Biochemist: The target is a CBS domain-containing protein from Bacillota, possibly just one domain of it.

Target: MARNLNEIMTSDVVTIKESQTVQEAAALMSEYNIGSLPVVNNNGEIVGIITDRDITLRTTAQGEHPQTLVSEVMTAQQIVSGTPNMDVHEAADLMAKHQIRRLPVVENGQIVGMVALGDLATENIYANEAGEALQSISTPSAPQQ

Starting minibinder: MSERQKRVAKAVEKYVRLGRLFVEDTEGRVDPEIVLNFVLSYLRREMGGKDPLFKKIEEAGAEVVREGLSPSEALEEFRRRSLSLVEAE

Folding the sequences together gives this model.
Amino acid sequence: MARNLNEIMTSDVVTIKESQTVQEAAALMSEYNIGSLPVVNNNGEIVGIITDRDITLRTTAQGEHPQTLVSEVMTAQQIVSGTPNMDVHEAADLMAKHQIRRLPVVENGQIVGMVALGDLATENIYANEAGEALQSISTPSAPQQ
Amino acid sequence: MSERQKRVAKAVEKYVRLGRLFVEDTEGRVDPEIVLNFVLSYLRREMGGKDPLFKKIEEAGAEVVREGLSPSEALEEFRRRSLSLVEAE
Repeated sequence: MARNLNEIMTSDVVTIKESQTVQEAAALMSEYNIGSLPVVNNNGEIVGIITDRDITLRTTAQGEHPQTLVSEVMTAQQIVSGTPNMDVHEAADLMAKHQIRRLPVVENGQIVGMVALGDLATENIYANEAGEALQSISTPSAPQQ
Repeated sequence: MSERQKRVAKAVEKYVRLGRLFVEDTEGRVDPEIVLNFVLSYLRREMGGKDPLFKKIEEAGAEVVREGLSPSEALEEFRRRSLSLVEAE
């Protein structure tokens, strides 16, 4: 049973640099089918978060800003993040409070992982398979092969 | 309502909201039982698994799963029944 984010996080994190363009950010989001990217500086330190909503709101009326920098669009203050030793339930509370679907995991200013809501749900499903209440009504039939 | 009832009602709202984010993140392709199990796991931590009110809420979740609703509809129905149970305490 996982207790900490370092046990469930994805360590191969897609990031973008603050000096790259919004166009490049949108391309990465499309390529990886993700709605947000951690923004890093040249030292790999997290400096912000950019979302597809940020991009949409910034560029909707113009369409003439291909060179707009990520640093101009990103959310840089009060970055919501976890740590590798953070308890998975604490992370879920944090994500619920801030209404975020993906939590960057940061250690010493460096992004070291990413946790999605699906990662948290999968861990709870395994814990609940050993638990009591919904197991009798939710146990799937063995799949046919 | 008592302070306990208010705390539980707030927890229900919080974790149902998390469940909605999960449904949205999966584009509605998650089974209702997976979503409700997800929500119930956090309610269990908040209330304790042996709490009589939690057990009633858990039973309501089981009933909702059997009703064949979409994930979003199941979450909303679960929310309604859970809050009704909290109020009845």

How does the binder sit?

Structural biologist: Structures and binding effects here are all computed, not measured. On binder helix 1, Leu18 and Phe22 cover target Leu117, with polar links to target Asp93, Arg101 and Arg102 on either side. Helix 2 runs past target His89, Ala121 and Asn124.

Biochemist: Take binder Ile34 to Leu with Leu36 to Phe. Ile34 rests on target Ile125, while Leu36 has no lasting partner. Does binding drop?

Structural biologist: No, it holds steady in the prediction. The pose shifts, Leu34 only grazes Ile125, and Phe36 finds no partner. The starting design remains the parent.

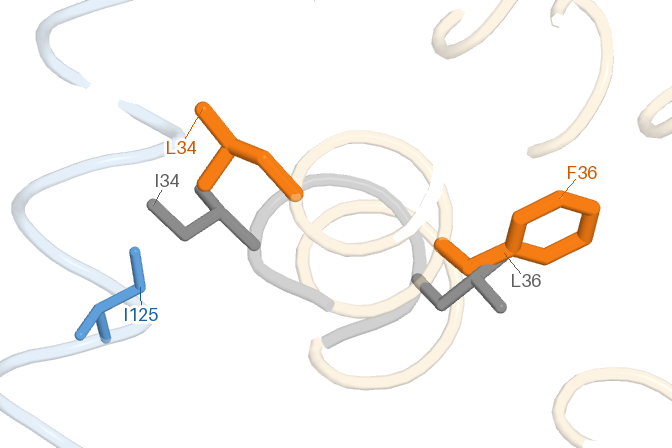
Ile34 to Leu and Leu36 to Phe with target Ile125; old side chains are gray, new ones orange and target residues blue. Each close-up shows one of several predicted models, with close polar atoms joined by dashes; the discussion ignores those that don't recur across predictions.

Biochemist: Next, Tyr42 to Leu with Arg44 to Gln. Tyr42 lies against target His89 and Ala92 and hydrogen-bonds to Asn124; Arg44 hydrogen-bonds to target Asn128. An improvement?

Structural biologist: Yes, a large predicted one, and this mutant becomes the parent. Leu42 keeps Ala92, Gln44 skims Asn128, and binder Leu21 gains target Ile100 and Arg101. Smaller side chains may let the binder reseat, though neither substitution is tested alone.

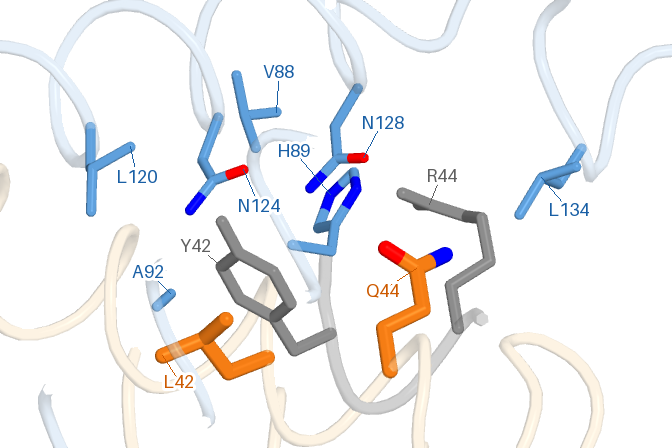
Tyr42 to Leu and Arg44 to Gln near target His89, Ala92, Asn124 and Asn128.

Biochemist: Leu18 nestles against target Met95, Ala96 and Leu117, and Leu42 against Ala92. With Leu18 to Met and Leu42 to Gly, would the binder hold more firmly?

Structural biologist: No, far less firmly by prediction, with no reliable pose. Glycine removes a nonpolar side chain and can destabilize a helix, but methionine may contribute too.

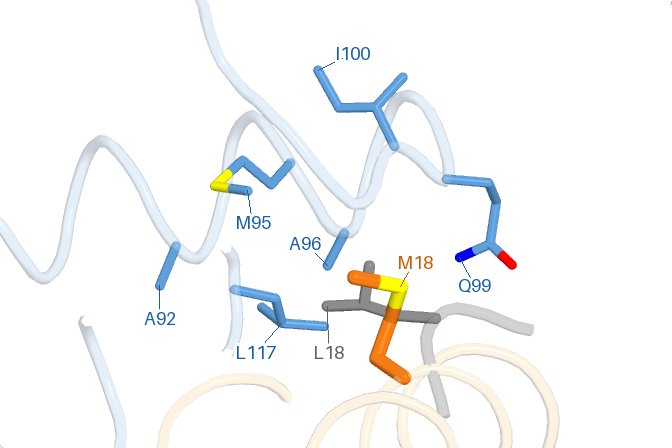
Leu18 to Met near target Met95, Ala96 and Leu117.

Biochemist: Lys14 touches target Ala96; Arg45 forms a salt bridge with target Asp87 and a hydrogen bond with His89. Which way do Lys14 to Arg and Arg45 to Leu move binding?

Structural biologist: Sharply downward, as modelled. Arg14 keeps Ala96, Leu45 meets His89 without the polar links, and binder Leu21 slips off target Ile100. The cause is unclear.

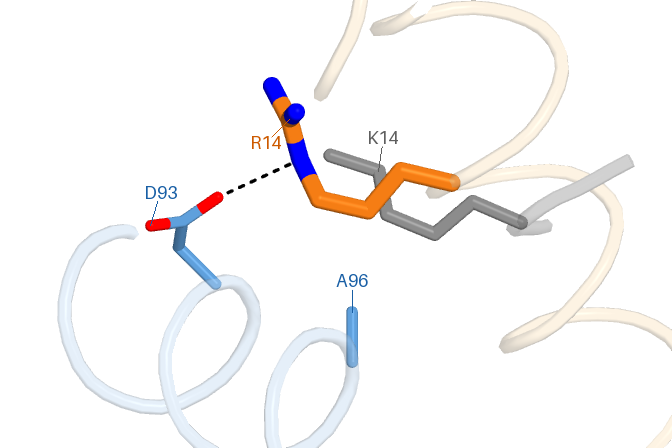
Lys14 to Arg beside target Asp93 and Ala96.

Biochemist: Judge Asp25 to Tyr with Gln44 to Tyr. Asp25 lies against target Arg101, and Gln44 brushes Asn128. Does binding fall?

Structural biologist: Yes, predicted binding falls steeply, and the placement is uncertain. Replacing an acid beside arginine with a bulky ring could be costly.

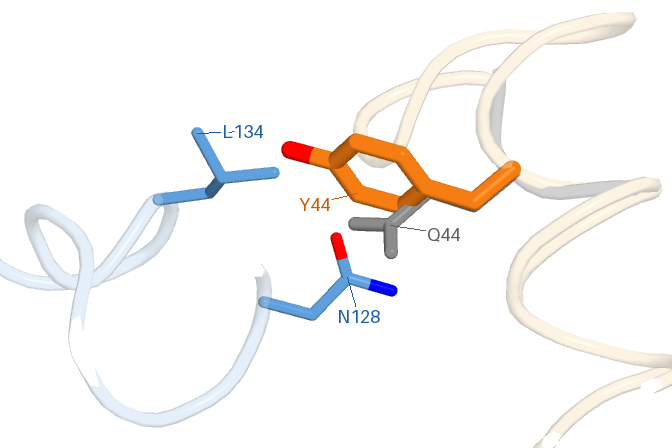
Gln44 to Tyr, laid onto the parent's pose, near target Asn128 and Leu134.

Biochemist: Is Phe22 to Ile with Lys55 to Tyr an improvement? Phe22 covers target Leu117, Gly118 and Ala121; Lys55 makes no regular contact.

Structural biologist: No, a large predicted regression, without a dependable pose. Isoleucine probably cannot cover that shallow patch as a ring does, though Tyr55 may also matter.

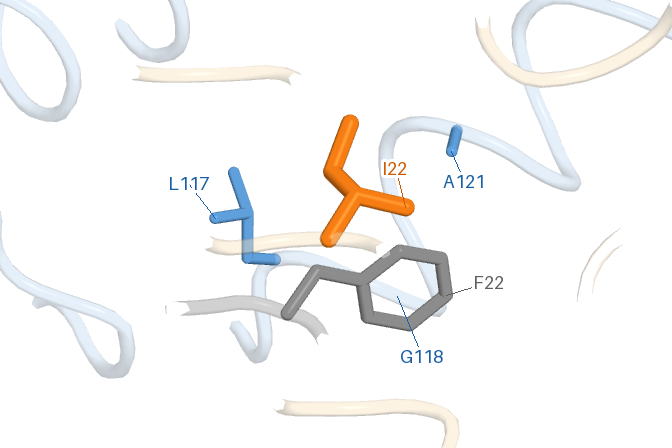
Phe22 to Ile near target Leu117, Gly118 and Ala121.

Biochemist: Would Leu18 to Met, at the target's Met95 patch, with Gln44 to Asn, near target Asn128, give a firmer hold?

Structural biologist: No, a much weaker one is expected, and no convincing pose emerges. Both Met18 mutants fare badly, suggesting that leucine's branched shape matters.

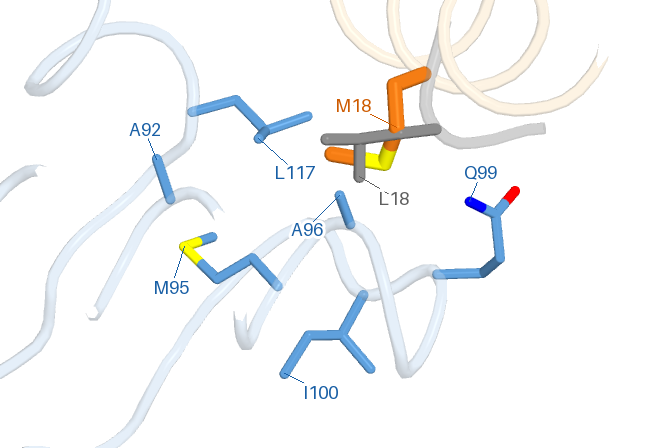
Leu18 to Met among target Ala92, Met95, Ala96 and Leu117.

Biochemist: Where does binding go with Asp25 to Tyr, beside target Arg101, plus Lys55 to Tyr, away from the interface?

Structural biologist: Far down in the prediction, again with no trustworthy pose. Tyr25 is the likelier cause, given its location, but both substitutions appear in other poor mutants.

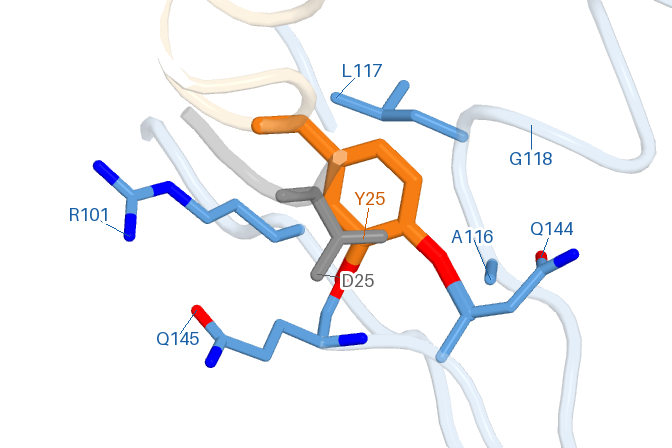
Asp25 to Tyr near target Arg101, Leu117 and Gly118.

Biochemist: Consider Phe38 to Val with Arg45 to Thr. Phe38 spans target Leu120, Ala121 and Asn124, while Arg45 engages Asp87 and His89. Does binding drop?

Structural biologist: Yes, heavily, as computed, leaving the pose unresolved. Valine is plausibly too short to fill the ring's place; threonine's share is unknown.

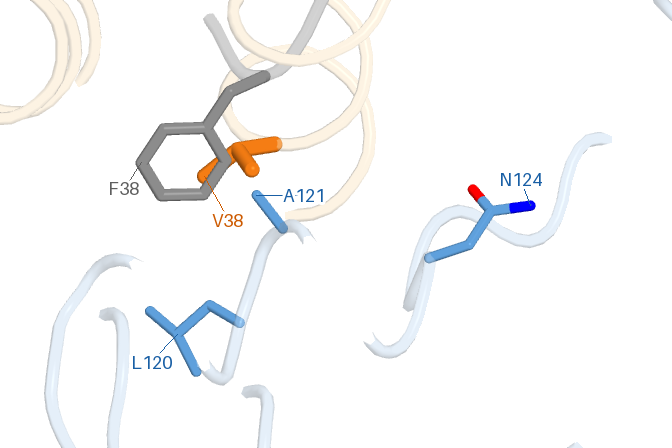
Phe38 to Val near target Leu120, Ala121 and Asn124.

Biochemist: Do Asp25 to Glu and Leu42 to Glu improve things? The old residues touch target Arg101 and Ala92, respectively.

Structural biologist: No, the prediction is a regression. Glu25 makes a salt bridge with Arg101 and Glu42 hydrogen-bonds to target His89, but binder Leu21 loses Arg101. Placing a charge against nonpolar Ala92 may cost more than those bonds repay.

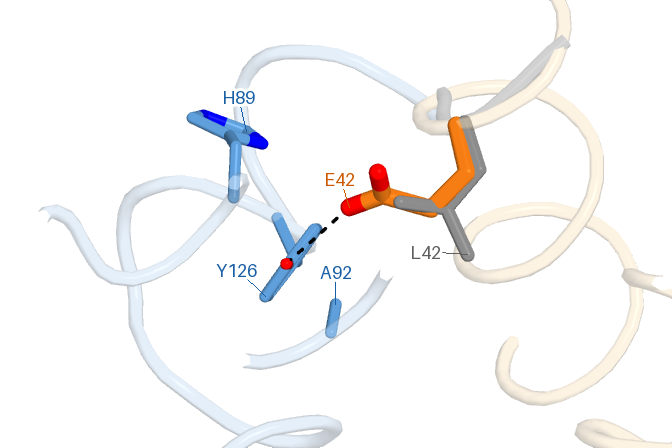
Leu42 to Glu near target His89 and Ala92, with the parent laid onto the new pose.

Biochemist: Leu21 contacts target Gln99, Ile100, Arg101 and Leu117; Ser41 just reaches Asn124. Would Leu21 to Lys with Ser41 to Thr grip better?

Structural biologist: No, far worse by prediction, with no credible pose. Lysine would bring positive charge to a partly nonpolar site beside Arg101, a likely penalty.

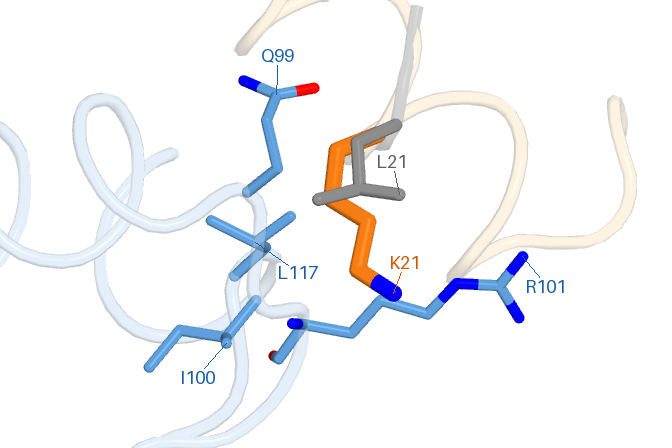
Leu21 to Lys, laid onto the parent's pose, near target Gln99, Ile100, Arg101 and Leu117.

Biochemist: Which direction for Leu18 to Trp with Arg45 to Ala? These face target Met95, Ala96 and Leu117, and target Asp87 and His89, respectively.

Structural biologist: Steeply downward in the model, which cannot place the binder with confidence. Tryptophan may overfill leucine's site, while alanine offers His89 little surface.

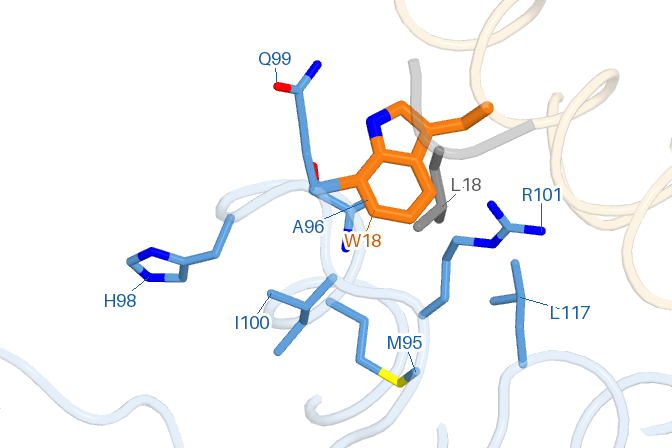
Leu18 to Trp near target Met95, Ala96 and Leu117.

Biochemist: Assess Gln44 to Arg, by target Asn128, with Arg45 to Lys, at target Asp87 and His89. Does binding decline?

Structural biologist: No, predicted binding stays level, so the parent stands. Arg44 has no stable partner, and Lys45 only leans on His89. The Asp87 salt bridge therefore looks dispensable.

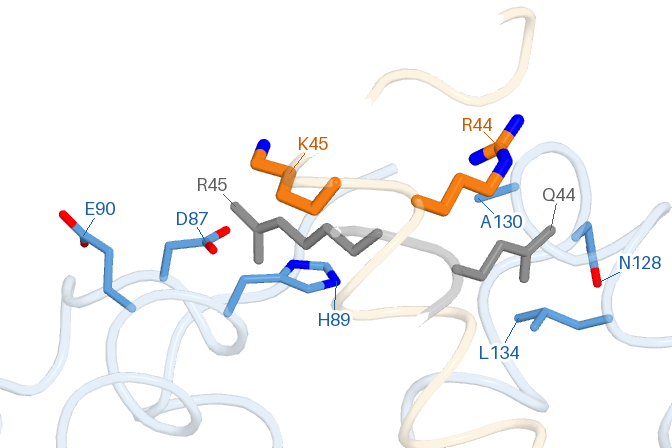
Gln44 to Arg and Arg45 to Lys near target Asp87, His89 and Asn128.

Biochemist: Tyr15 hydrogen-bonds to target Asp93, and Arg45 still engages Asp87 and His89. Is Tyr15 to Trp with Arg45 to Val an improvement?

Structural biologist: Yes, a large computed gain, making this the parent. Trp15 spreads across target His89, Ala92 and Asp93. Val45 and binder Glu46 touch His89, and binder Leu42's backbone hydrogen-bonds to it. Broader packing there plausibly outweighs the lost polar links, although the credit cannot be divided.

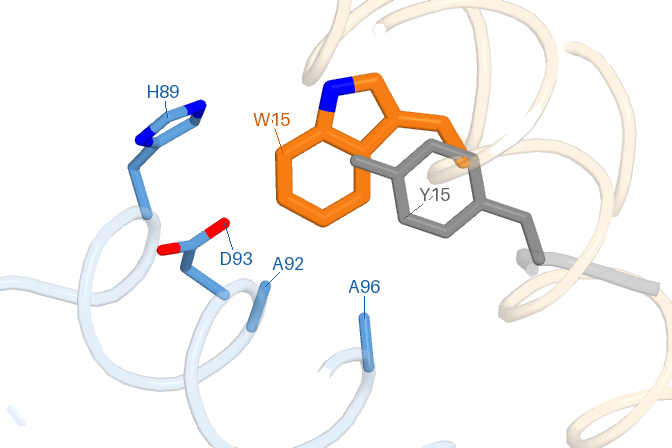
Tyr15 to Trp near target His89, Ala92 and Asp93.

Biochemist: Would Leu40 to Val with Ser82 to Ala hold more firmly? Leu40 meets target Leu134; Ser82 has no consistent partner.

Structural biologist: No, about as firmly as before, by prediction. Neither new residue keeps a target contact, so the Leu134 contact seems peripheral. The parent stays.

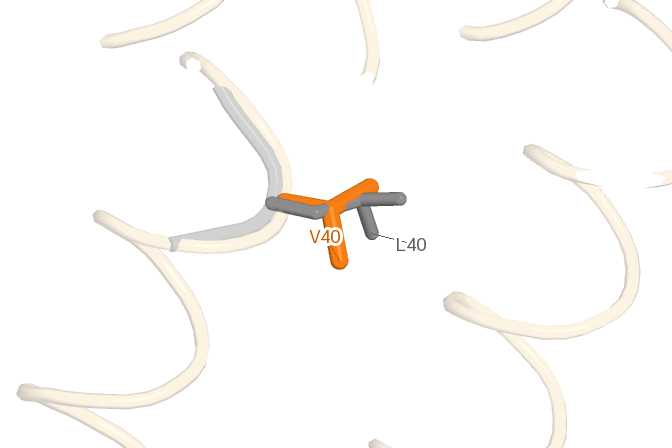
Leu40 to Val, with the parent laid onto the new pose and no target residue close enough to draw.

Biochemist: Lys14 now forms a salt bridge with target Asp93, and Glu33 grazes Ser138. Which way do Lys14 to Glu and Glu33 to Asp take binding?

Structural biologist: Downward, in the prediction. Glu14 touches target Ala96 but sits close to Asp93, probably trading attraction for repulsion. Asp33 merely brushes target Leu134.

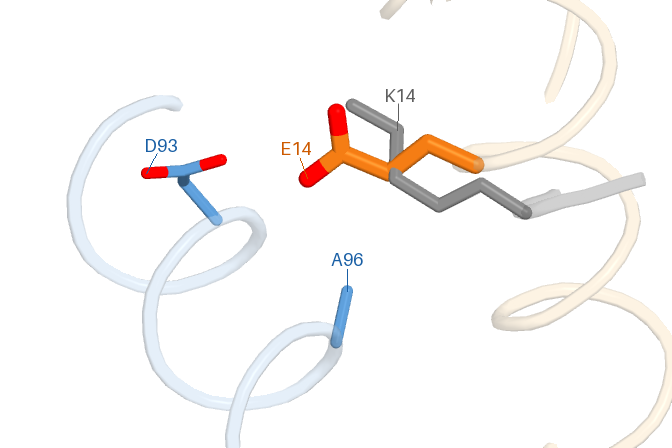
Lys14 to Glu beside target Asp93 and Ala96.

Biochemist: Judge Ile34 to Phe with Leu40 to Val. Ile34 lightly touches target Ala121 and Thr122, and Leu40 rests on Leu134. Does binding drop?

Structural biologist: No, it is expected to hold steady. Phe34 settles on target Ala121 and Pro143 while Val40 loses Leu134, with no net benefit, so neither is kept.

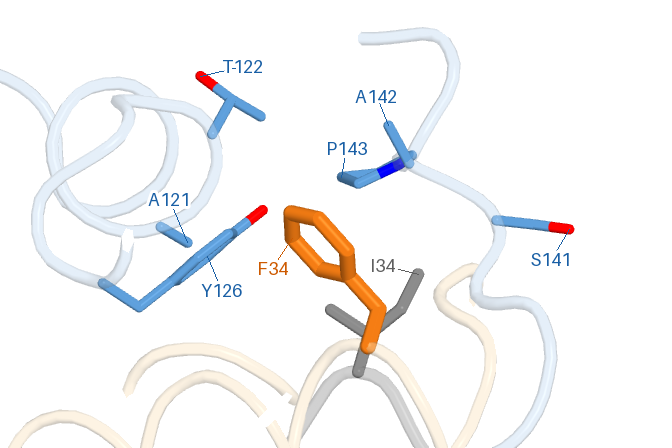
Ile34 to Phe near target Ala121, Thr122 and Pro143.

Biochemist: Which design is best overall?

Structural biologist: The one carrying Tyr15 to Trp, Tyr42 to Leu, Arg44 to Gln and Arg45 to Val. It is predicted to bind far better than the start, with a confidently modelled interface.

Final sequence: MSERQKRVAKAVEKWVRLGRLFVEDTEGRVDPEIVLNFVLSLLQVEMGGKDPLFKKIEEAGAEVVREGLSPSEALEEFRRRSLSLVEAE

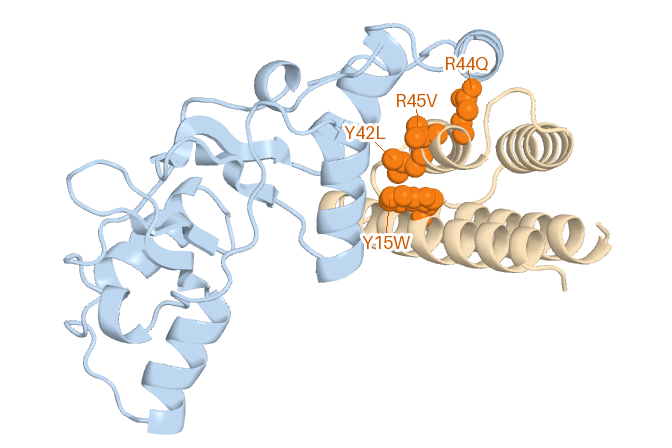
The final complex, with target pale blue, binder pale orange and side chains that differ from the start as orange spheres.

Biochemist: What does this target want from a binder?

Structural biologist: The predictions favor well-fitted nonpolar packing bordered by complementary charges, though every inference rests on paired substitutions. They favor binder leucines at 18 and 21 around target Met95, Ile100 and Leu117, and phenylalanines at 22 and 38 over target Leu117, Leu120 and Ala121. Around target His89 and Ala92, they favor tryptophan at 15 together with compact Leu42 and Val45. At the edges, binder Lys14 suits target Asp93, and binder Glu24 and Asp25 suit target Arg101 and Arg102. Binder positions 34 and 40 appear tolerant.

The predictions disfavor reshaping Leu18, shrinking either phenylalanine, charging position 21 or 42, putting a bulky ring at 25, and placing an acid at 14, opposite the target's Asp93.